# Shaping a Nanobody Interface on a Streptomyces STAS Domain

The target surface considered here comprises a long N-terminal loop, the β-strand that follows it, and one face of a neighbouring helix. It belongs to a STAS domain-containing protein from Streptomyces, and the binder is a 124-residue nanobody. All structures and binding outcomes are computational predictions, not measurements.

Target sequence: MSDLRLSSSPPQEAGLEVAVAPGPRSGTVQVVVSGEIDLDNAVFLRRVLLTALVSHRGTLLVDLDRVAFCDCAGLNTLLAARCAALRAGRGLRITAAGRRVERLLDLTGTRSLFM

Starting nanobody: QVQLVESGGGMVQPGGSLRLSCAASGFTFSKVDMSWVRRAPGKGPEWVSTINPSGSTTSYADSVKGRFTISRDNAKNTLYLQMNSLKPEDTALYYCTANMRYSDDGSKYRATYWGQGTQVTVSS

The predicted pose of the binder on its target:
Amino acid sequence: MSDLRLSSSPPQEAGLEVAVAPGPRSGTVQVVVSGEIDLDNAVFLRRVLLTALVSHRGTLLVDLDRVAFCDCAGLNTLLAARCAALRAGRGLRITAAGRRVERLLDLTGTRSLFM
Amino acid sequence: QVQLVESGGGMVQPGGSLRLSCAASGFTFSKVDMSWVRRAPGKGPEWVSTINPSGSTTSYADSVKGRFTISRDNAKNTLYLQMNSLKPEDTALYYCTANMRYSDDGSKYRATYWGQGTQVTVSS
């Protein structure tokens, strides 16, 4: 369950792909994001994160290792999802991040919010 | 809330058959592409088969063509995988997935939801 990325698949057309699965432990849900997060897809990502929160009733474990780009709209989406998770008695953690996301978290001082 | 619950796995001898089921709830099943994905020991996930919302279009990985049949019953919100002529290399944890799209241009963004999986073991 820790690796949700497919070794083979039908033809891909998506610019942003999100996989949602039960997490490795009870009370968690794993969310794996691939591609680029920006203003164009921030609403879509927010909808997926909120759906995952409701559907699995658990703390969101968000893997951003394959996210090549994330801007402030993407960060605001993650912060909003975290707020929703906390209101539900859960949380949101970023379990992995690529270079660009790590830099954004450092520059904005928000890394500790996602630990 | 989206739920996918797989069942029907078990231990069988080579050449045997199994039928997997996936009970779906929390979304409009009849409007969603469904797939089976498997994870063999020590390997990453491998796509097995996909079926469109109406059930009219199916596709299969080369490794299972002619042996596996995907189907769905939209009245029962259930996805199936009939597995015949099973081989030891079919041993894996089999997952049901729901592939949802969220874009006016049809395919720009995709969310995939996974169940917990059901174990299939093929050994003599």

Residues are numbered sequentially along each chain, not by an antibody scheme. Each trial mutates the best design so far, called the incumbent, and is compared with it. The first incumbent is the starting nanobody, which has no reliably predicted position on the target.

## 1. Thr50→Ile and Tyr102→Leu

The first trial places aliphatic side chains at Thr50 in the binder's CDR2 loop and Tyr102 in CDR3, neither of which has assignable contacts. The variant is predicted to bind the target worse. Its placement is also uncertain, so no contact explains the loss.

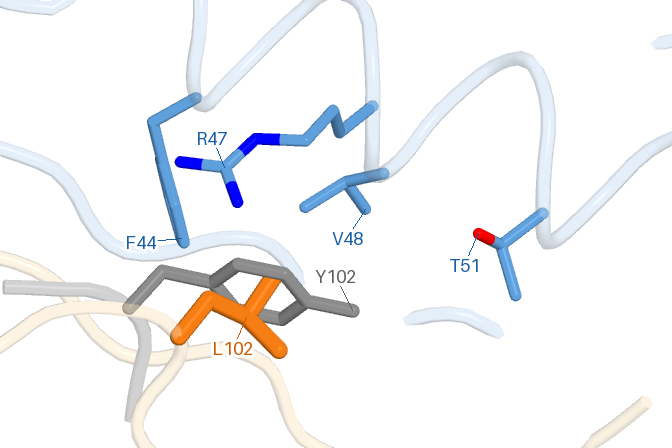
Binder Tyr102→Leu is shown with target Phe44, Arg47, Val48 and Thr51, with the old side chain gray, the new one orange and target residues blue. Only one of the repeated predictions is pictured each time, with dashes for its possible hydrogen bonds; the text goes by what most predictions agree on, which may be fewer bonds.

## 2. Ser107→Glu

This mutation lengthens a small polar CDR3 residue, whose partners are undefined, and gives it a negative charge. In the prediction, the mutant looks essentially neutral, and it is not retained. Glu107 only grazes target Glu13 and Ala14, probably too lightly to matter.

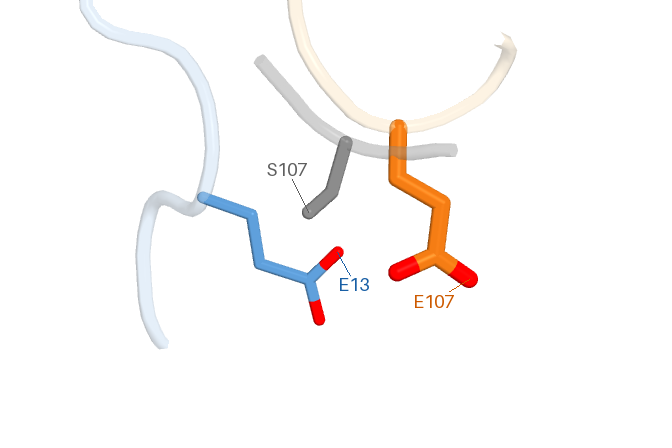
Binder Ser107→Glu is shown with target Glu13.

## 3. Tyr109→Arg and Thr112→Phe

Two CDR3 residues without established contacts change together, one becoming cationic and the other aromatic. The computed effect is to reduce binding. No dependable complex emerges, and the two contributions cannot be separated.

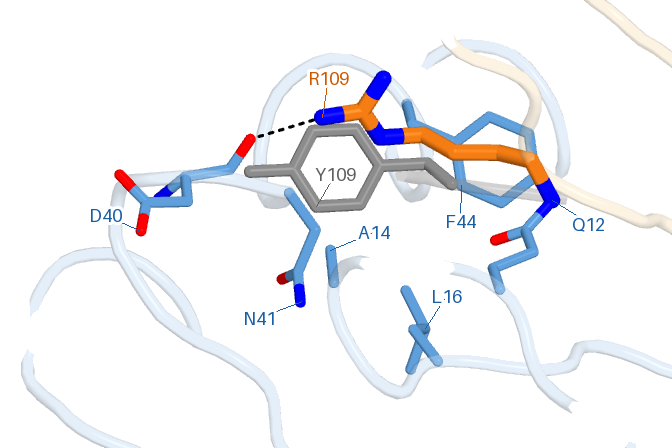
Binder Tyr109→Arg is shown with target Leu16, Asp40, Asn41 and Phe44.

## 4. Tyr102→Leu and Thr112→Val

Leucine at binder position 102 is now paired with valine at 112, which keeps threonine's branched shape without its hydroxyl. Neither original residue has a known partner. The pair is expected to leave the binder holding the target less tightly. The geometry remains unresolved, although Tyr102→Leu is now common to two losses.

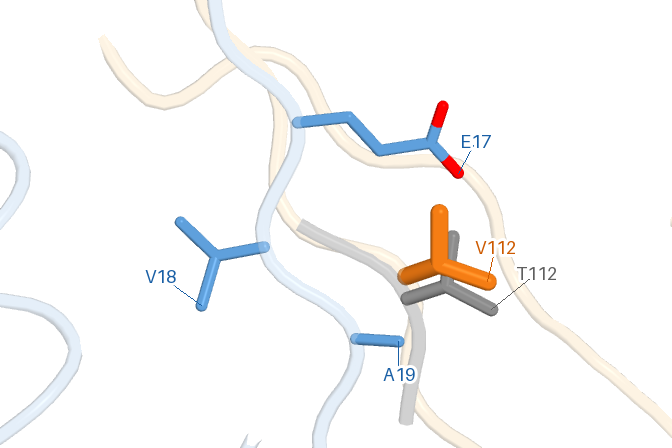
Binder Thr112→Val is shown with target Glu17, Val18 and Ala19.

## 5. Tyr102→Leu

Here Tyr102, still without defined contacts, is replaced alone. The variant is predicted to bind worse. This mutation could therefore account for trials 1 and 4, leaving its companions there unjudged. Leucine may lack a useful ring or hydroxyl, but no reliable structure shows which.

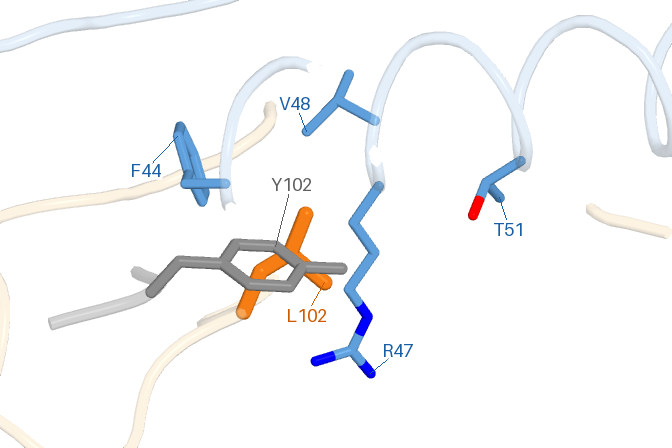
Binder Tyr102→Leu is shown with target Phe44, Arg47, Val48 and Thr51.

## 6. Ala111→Gly and Tyr113→Arg

Near the end of CDR3, where contacts are likewise unassigned, Ala111 loses its methyl group and Tyr113 trades its ring for a charged chain. The modelled mutant looks like a step backward. It finds no settled position, so added flexibility and lost aromatic surface are only possible causes.

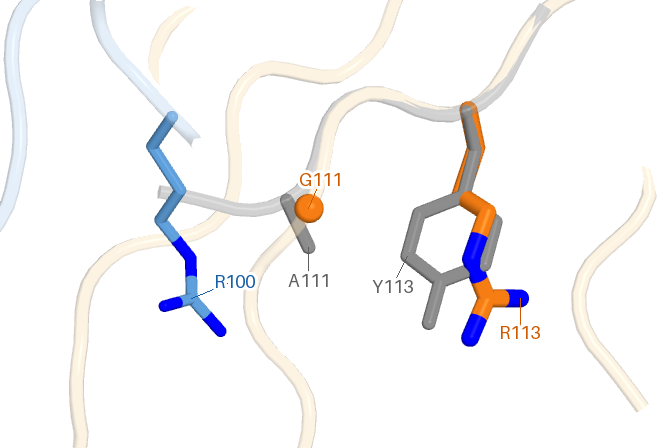
Binder Ala111→Gly and Tyr113→Arg are shown with target Arg100, with the old binder superimposed on the new pose.

## 7. Tyr102→Leu and Tyr113→Thr

This trial removes two CDR3 aromatic rings whose partners are undetermined. The predicted result is reduced binding, again without a trustworthy arrangement. Because Tyr102→Leu is unfavourable alone, little can be inferred about threonine at 113.

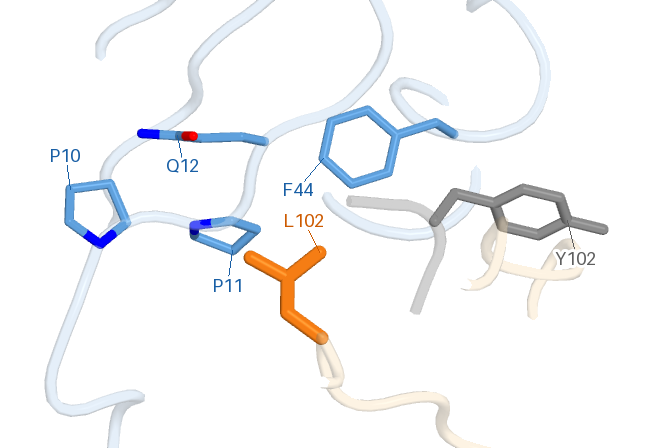
Binder Tyr102→Leu is shown with target Pro10, Pro11, Gln12 and Phe44, with the old binder superimposed on the new pose.

## 8. Tyr109→Ile and Ala111→Glu

In the still unplaced CDR3, Tyr109 becomes a branched aliphatic residue and Ala111 an acidic one. These mutations are expected to leave the nanobody less tightly bound. No reliable contacts explain why, and the starting design remains the incumbent.

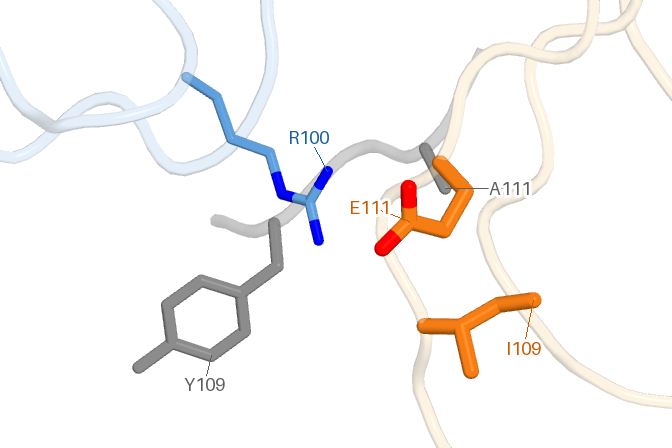
Binder Tyr109→Ile and Ala111→Glu are shown with target Arg100, with the old binder superimposed on the new pose.

## 9. Tyr109→Phe and Arg110→Lys

Binder Tyr109 loses its hydroxyl, while Arg110 exchanges its guanidinium group for an amine. Neither has defined contacts beforehand. The variant is predicted to bind the target better and becomes the incumbent.

A definite interface now appears. Phe109 rests against target Leu16, Asn41 and Phe44. Lys110 lies beside target Glu17 and forms main-chain hydrogen bonds with Leu16 and Val18, suggesting that CDR3 pairs with the target strand as in a β-sheet. Arginine could in principle make the same bonds, and neither mutation can be credited alone.

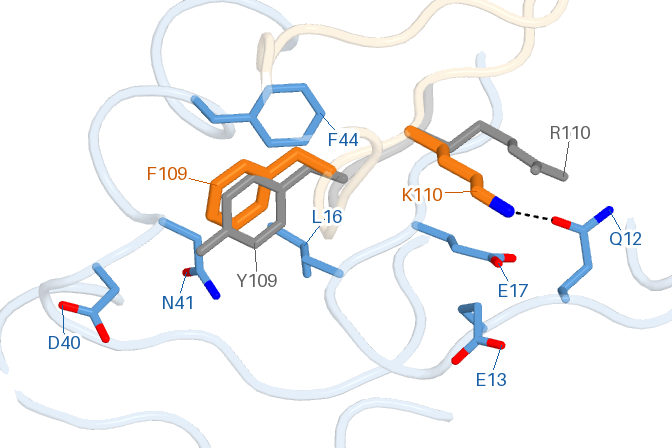
Binder Tyr109→Phe and Arg110→Lys are shown with target Leu16, Glu17, Asn41 and Phe44.

## 10. Ala111→Phe

Binder Ala111, which touches Val48 on the target helix, is enlarged to phenylalanine. In the prediction, the mutant looks like a large step backward. The defined binding mode disappears. Although the neighbourhood is hydrophobic, the space between strand and helix probably cannot accommodate a ring here.

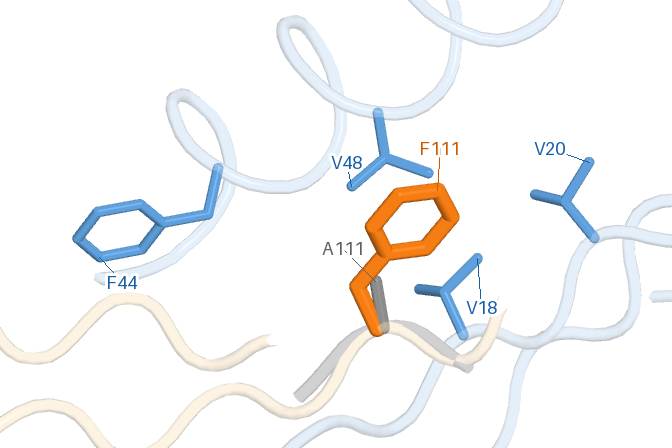
Binder Ala111→Phe is shown with target Val18, Val20, Phe44 and Val48.

## 11. Tyr113→Leu

Leucine replaces binder Tyr113, which lies against Val20 of the target strand. The computed effect is to reduce binding sharply. The nanobody can no longer be placed with confidence. Hydrophobicity alone seems insufficient, perhaps because leucine cannot reproduce the reach and flat face of a ring.

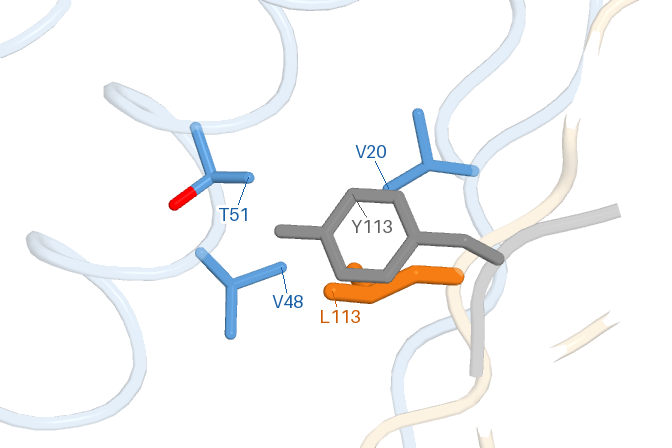
Binder Tyr113→Leu is shown with target Val20, Val48 and Thr51.

## 12. Lys108→Leu

This mutation removes the charge of CDR3 Lys108, whose main chain hydrogen-bonds to that of target Leu16. It is expected to leave the binder attached less tightly. Leu108 keeps no persistent contact with the target. Since the lost bond involves the backbone, the side chain probably acts indirectly, through loop conformation or attraction to this acidic stretch of the target.

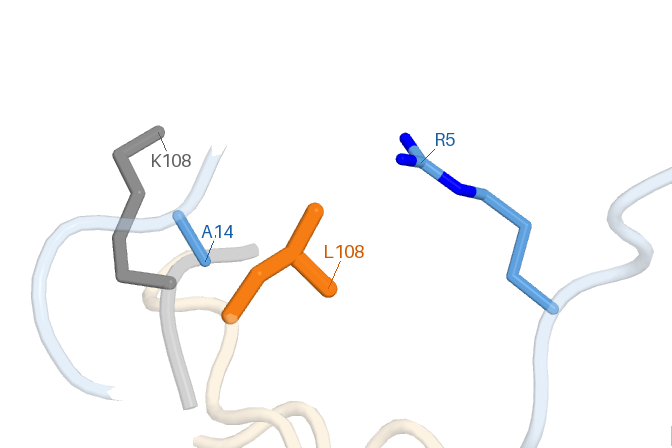
Binder Lys108→Leu is shown with target Arg5 and Ala14.

## 13. Ala111→Tyr and Thr112→Trp

Large aromatics replace Ala111, which touches target Val48, and Thr112, which contacts target Ala19 and shares backbone hydrogen bonds with Val18 and Val20. The variant is predicted to bind far worse. It has no dependable orientation. Crowding along the paired strands is plausible and agrees with trial 10, although the tryptophan's share is unknown.

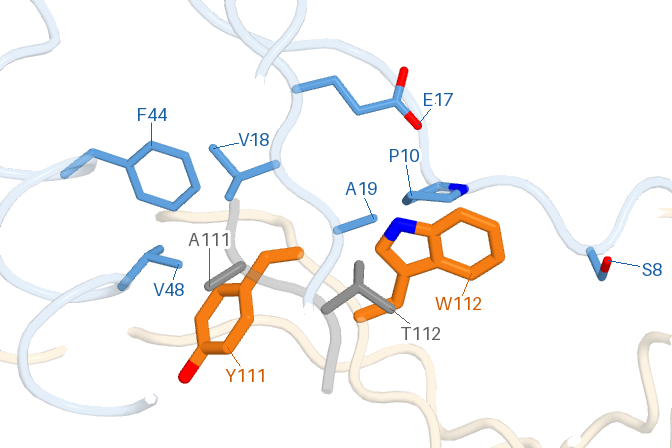
Binder Ala111→Tyr and Thr112→Trp are shown with target Val18, Ala19, Phe44 and Val48.

## 14. Tyr113→Phe

Binder Tyr113, in contact with target Val20, now loses its hydroxyl. The modelled mutant looks like a large improvement and becomes the incumbent.

Phe113 keeps the Val20 contact and also reaches target Thr51, bridging strand and helix. Elsewhere, framework Trp47 of the binder gains contact with target Leu6. Together with trial 11, this suggests that the site favours a ring with a nonpolar tip, possibly because burying a hydroxyl costs hydrogen bonds to water that the target does not replace.

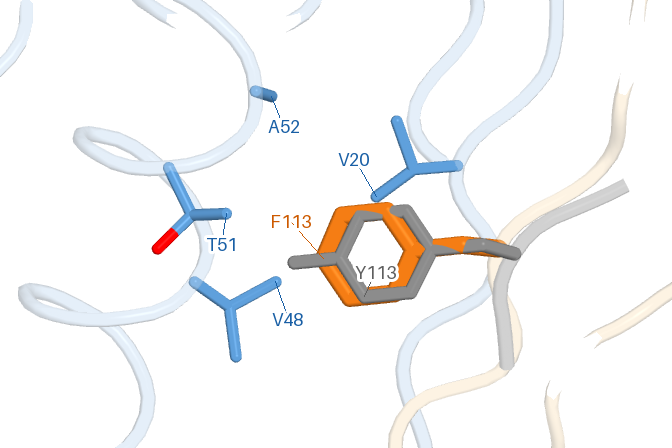
Binder Tyr113→Phe is shown with target Val20, Val48, Thr51 and Ala52.

## 15. Phe109→Leu and Ala111→Glu

Leucine replaces Phe109, which now touches target Asn41 and Phe44, and glutamate replaces Ala111 beside target Val48. The predicted effect is a severe reduction in binding. The complex loses its defined geometry. A carboxylate among hydrophobic residues is probably costly, as may be the loss of the ring at 109, but the trial does not distinguish them.

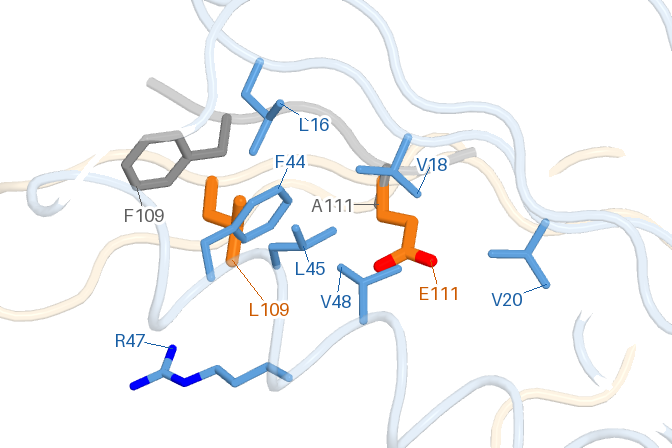
Binder Phe109→Leu and Ala111→Glu are shown with target Leu16, Val18, Phe44 and Val48, with the variant superimposed on the earlier pose.

## 16. Thr112→Tyr

Tyrosine replaces binder Thr112, whose backbone pairs with target Val18 and Val20. The mutation is expected to leave the nanobody much less tightly bound.

Tyr112 preserves those hydrogen bonds and touches target Leu6 and Ala19, but the binder shifts and its framework Gln116 loses contact with target Pro22. The larger side chain may gain local contacts at the expense of the overall fit.

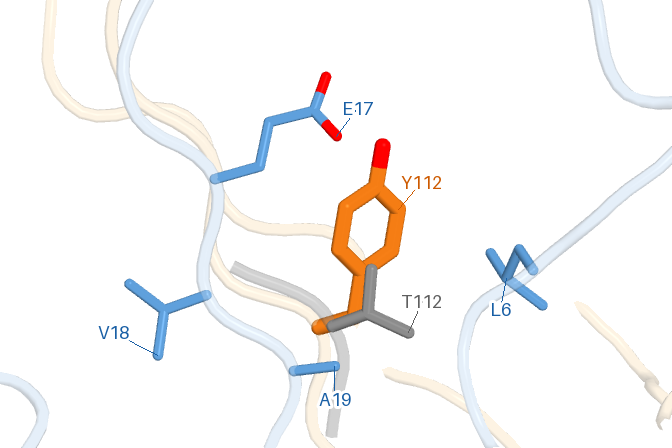
Binder Thr112→Tyr is shown with target Leu6, Glu17, Val18 and Ala19.

## 17. Arg101→Phe and Phe109→Tyr

CDR3 Arg101, which has no lasting target contact, becomes aromatic, while Phe109, against target Asn41 and Phe44, regains its hydroxyl. The variant is predicted to bind better and becomes the incumbent.

Phe101 lies along target Ser9, Pro10 and Pro11, and its backbone hydrogen-bonds to that of Ser7. Tyr109 contacts target Leu4, Leu16, Asn41 and Phe44 and hydrogen-bonds to the Asp40 backbone. The binder shifts, bringing its Met100 and Tyr102 against target Leu6 and pairing its Ser103 backbone with target Arg5. In exchange, binder Trp47 leaves target Leu6, and binder Ala111 leaves target Val48.

Aromatic rings stack well against proline, so closer engagement of the N-terminal loop is a plausible cause. The new hydrogen bond from Tyr109 may also contribute, and neither mutation is tested alone.

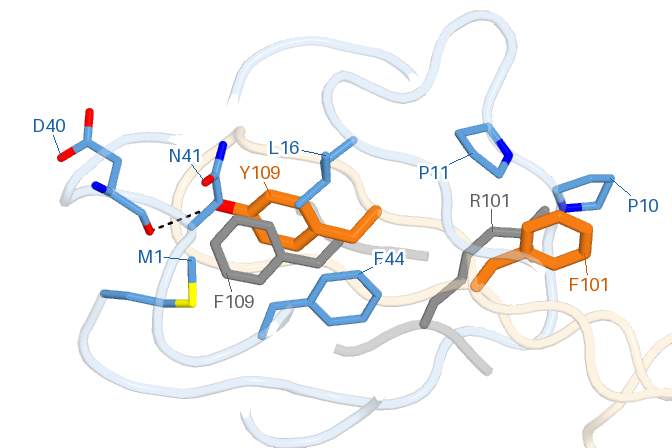
Binder Arg101→Phe and Phe109→Tyr are shown with target Pro10, Pro11, Leu16, Asp40, Asn41 and Phe44.

## The final design and the target's preferences

The design from trial 17 is the best overall, with a confidently modelled interface and far better predicted binding than the start. It carries Arg101→Phe, Arg110→Lys and Tyr113→Phe, with position 109 restored to tyrosine.

Final nanobody: QVQLVESGGGMVQPGGSLRLSCAASGFTFSKVDMSWVRRAPGKGPEWVSTINPSGSTTSYADSVKGRFTISRDNAKNTLYLQMNSLKPEDTALYYCTANMFYSDDGSKYKATFWGQGTQVTVSS

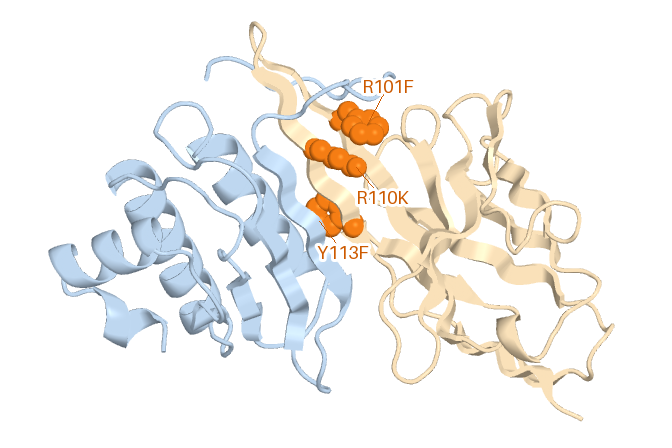
The whole final complex is shown with the target pale blue, the binder pale orange and side chains that differ from the start as orange spheres.

The predictions favour a binder that pairs with the target's backbone. Binder Lys108, Lys110, Thr112 and Trp114 hydrogen-bond along the target from Gly15 to Val20, while binder Phe101 and Ser103 pair with the N-terminal loop. The framework extends this interface, with Gln1 and Val2 on the target helix and Tyr95 and Gln116 against target Pro22.

Aromatic side chains on the binder supply much of the packing. The clearest preference is for phenylalanine at 113, between target Val20 and Thr51. Position 109 accommodates phenylalanine or tyrosine beside target Phe44. The best design also places Phe101 against the loop prolines and Tyr102 against target Leu4, Leu6 and Phe44.

Between these rings, the predictions favour lysine at 108, a small alanine at 111 and a compact threonine at 112. Lysine at 110 suits the neighbouring target Glu17, although, like Phe101, it is supported only by a paired mutation. The changes to avoid are rings at 111 or 112, leucine at 102, 108 or 113, and, less certainly, a charge at 111 or a nonaromatic residue at 109.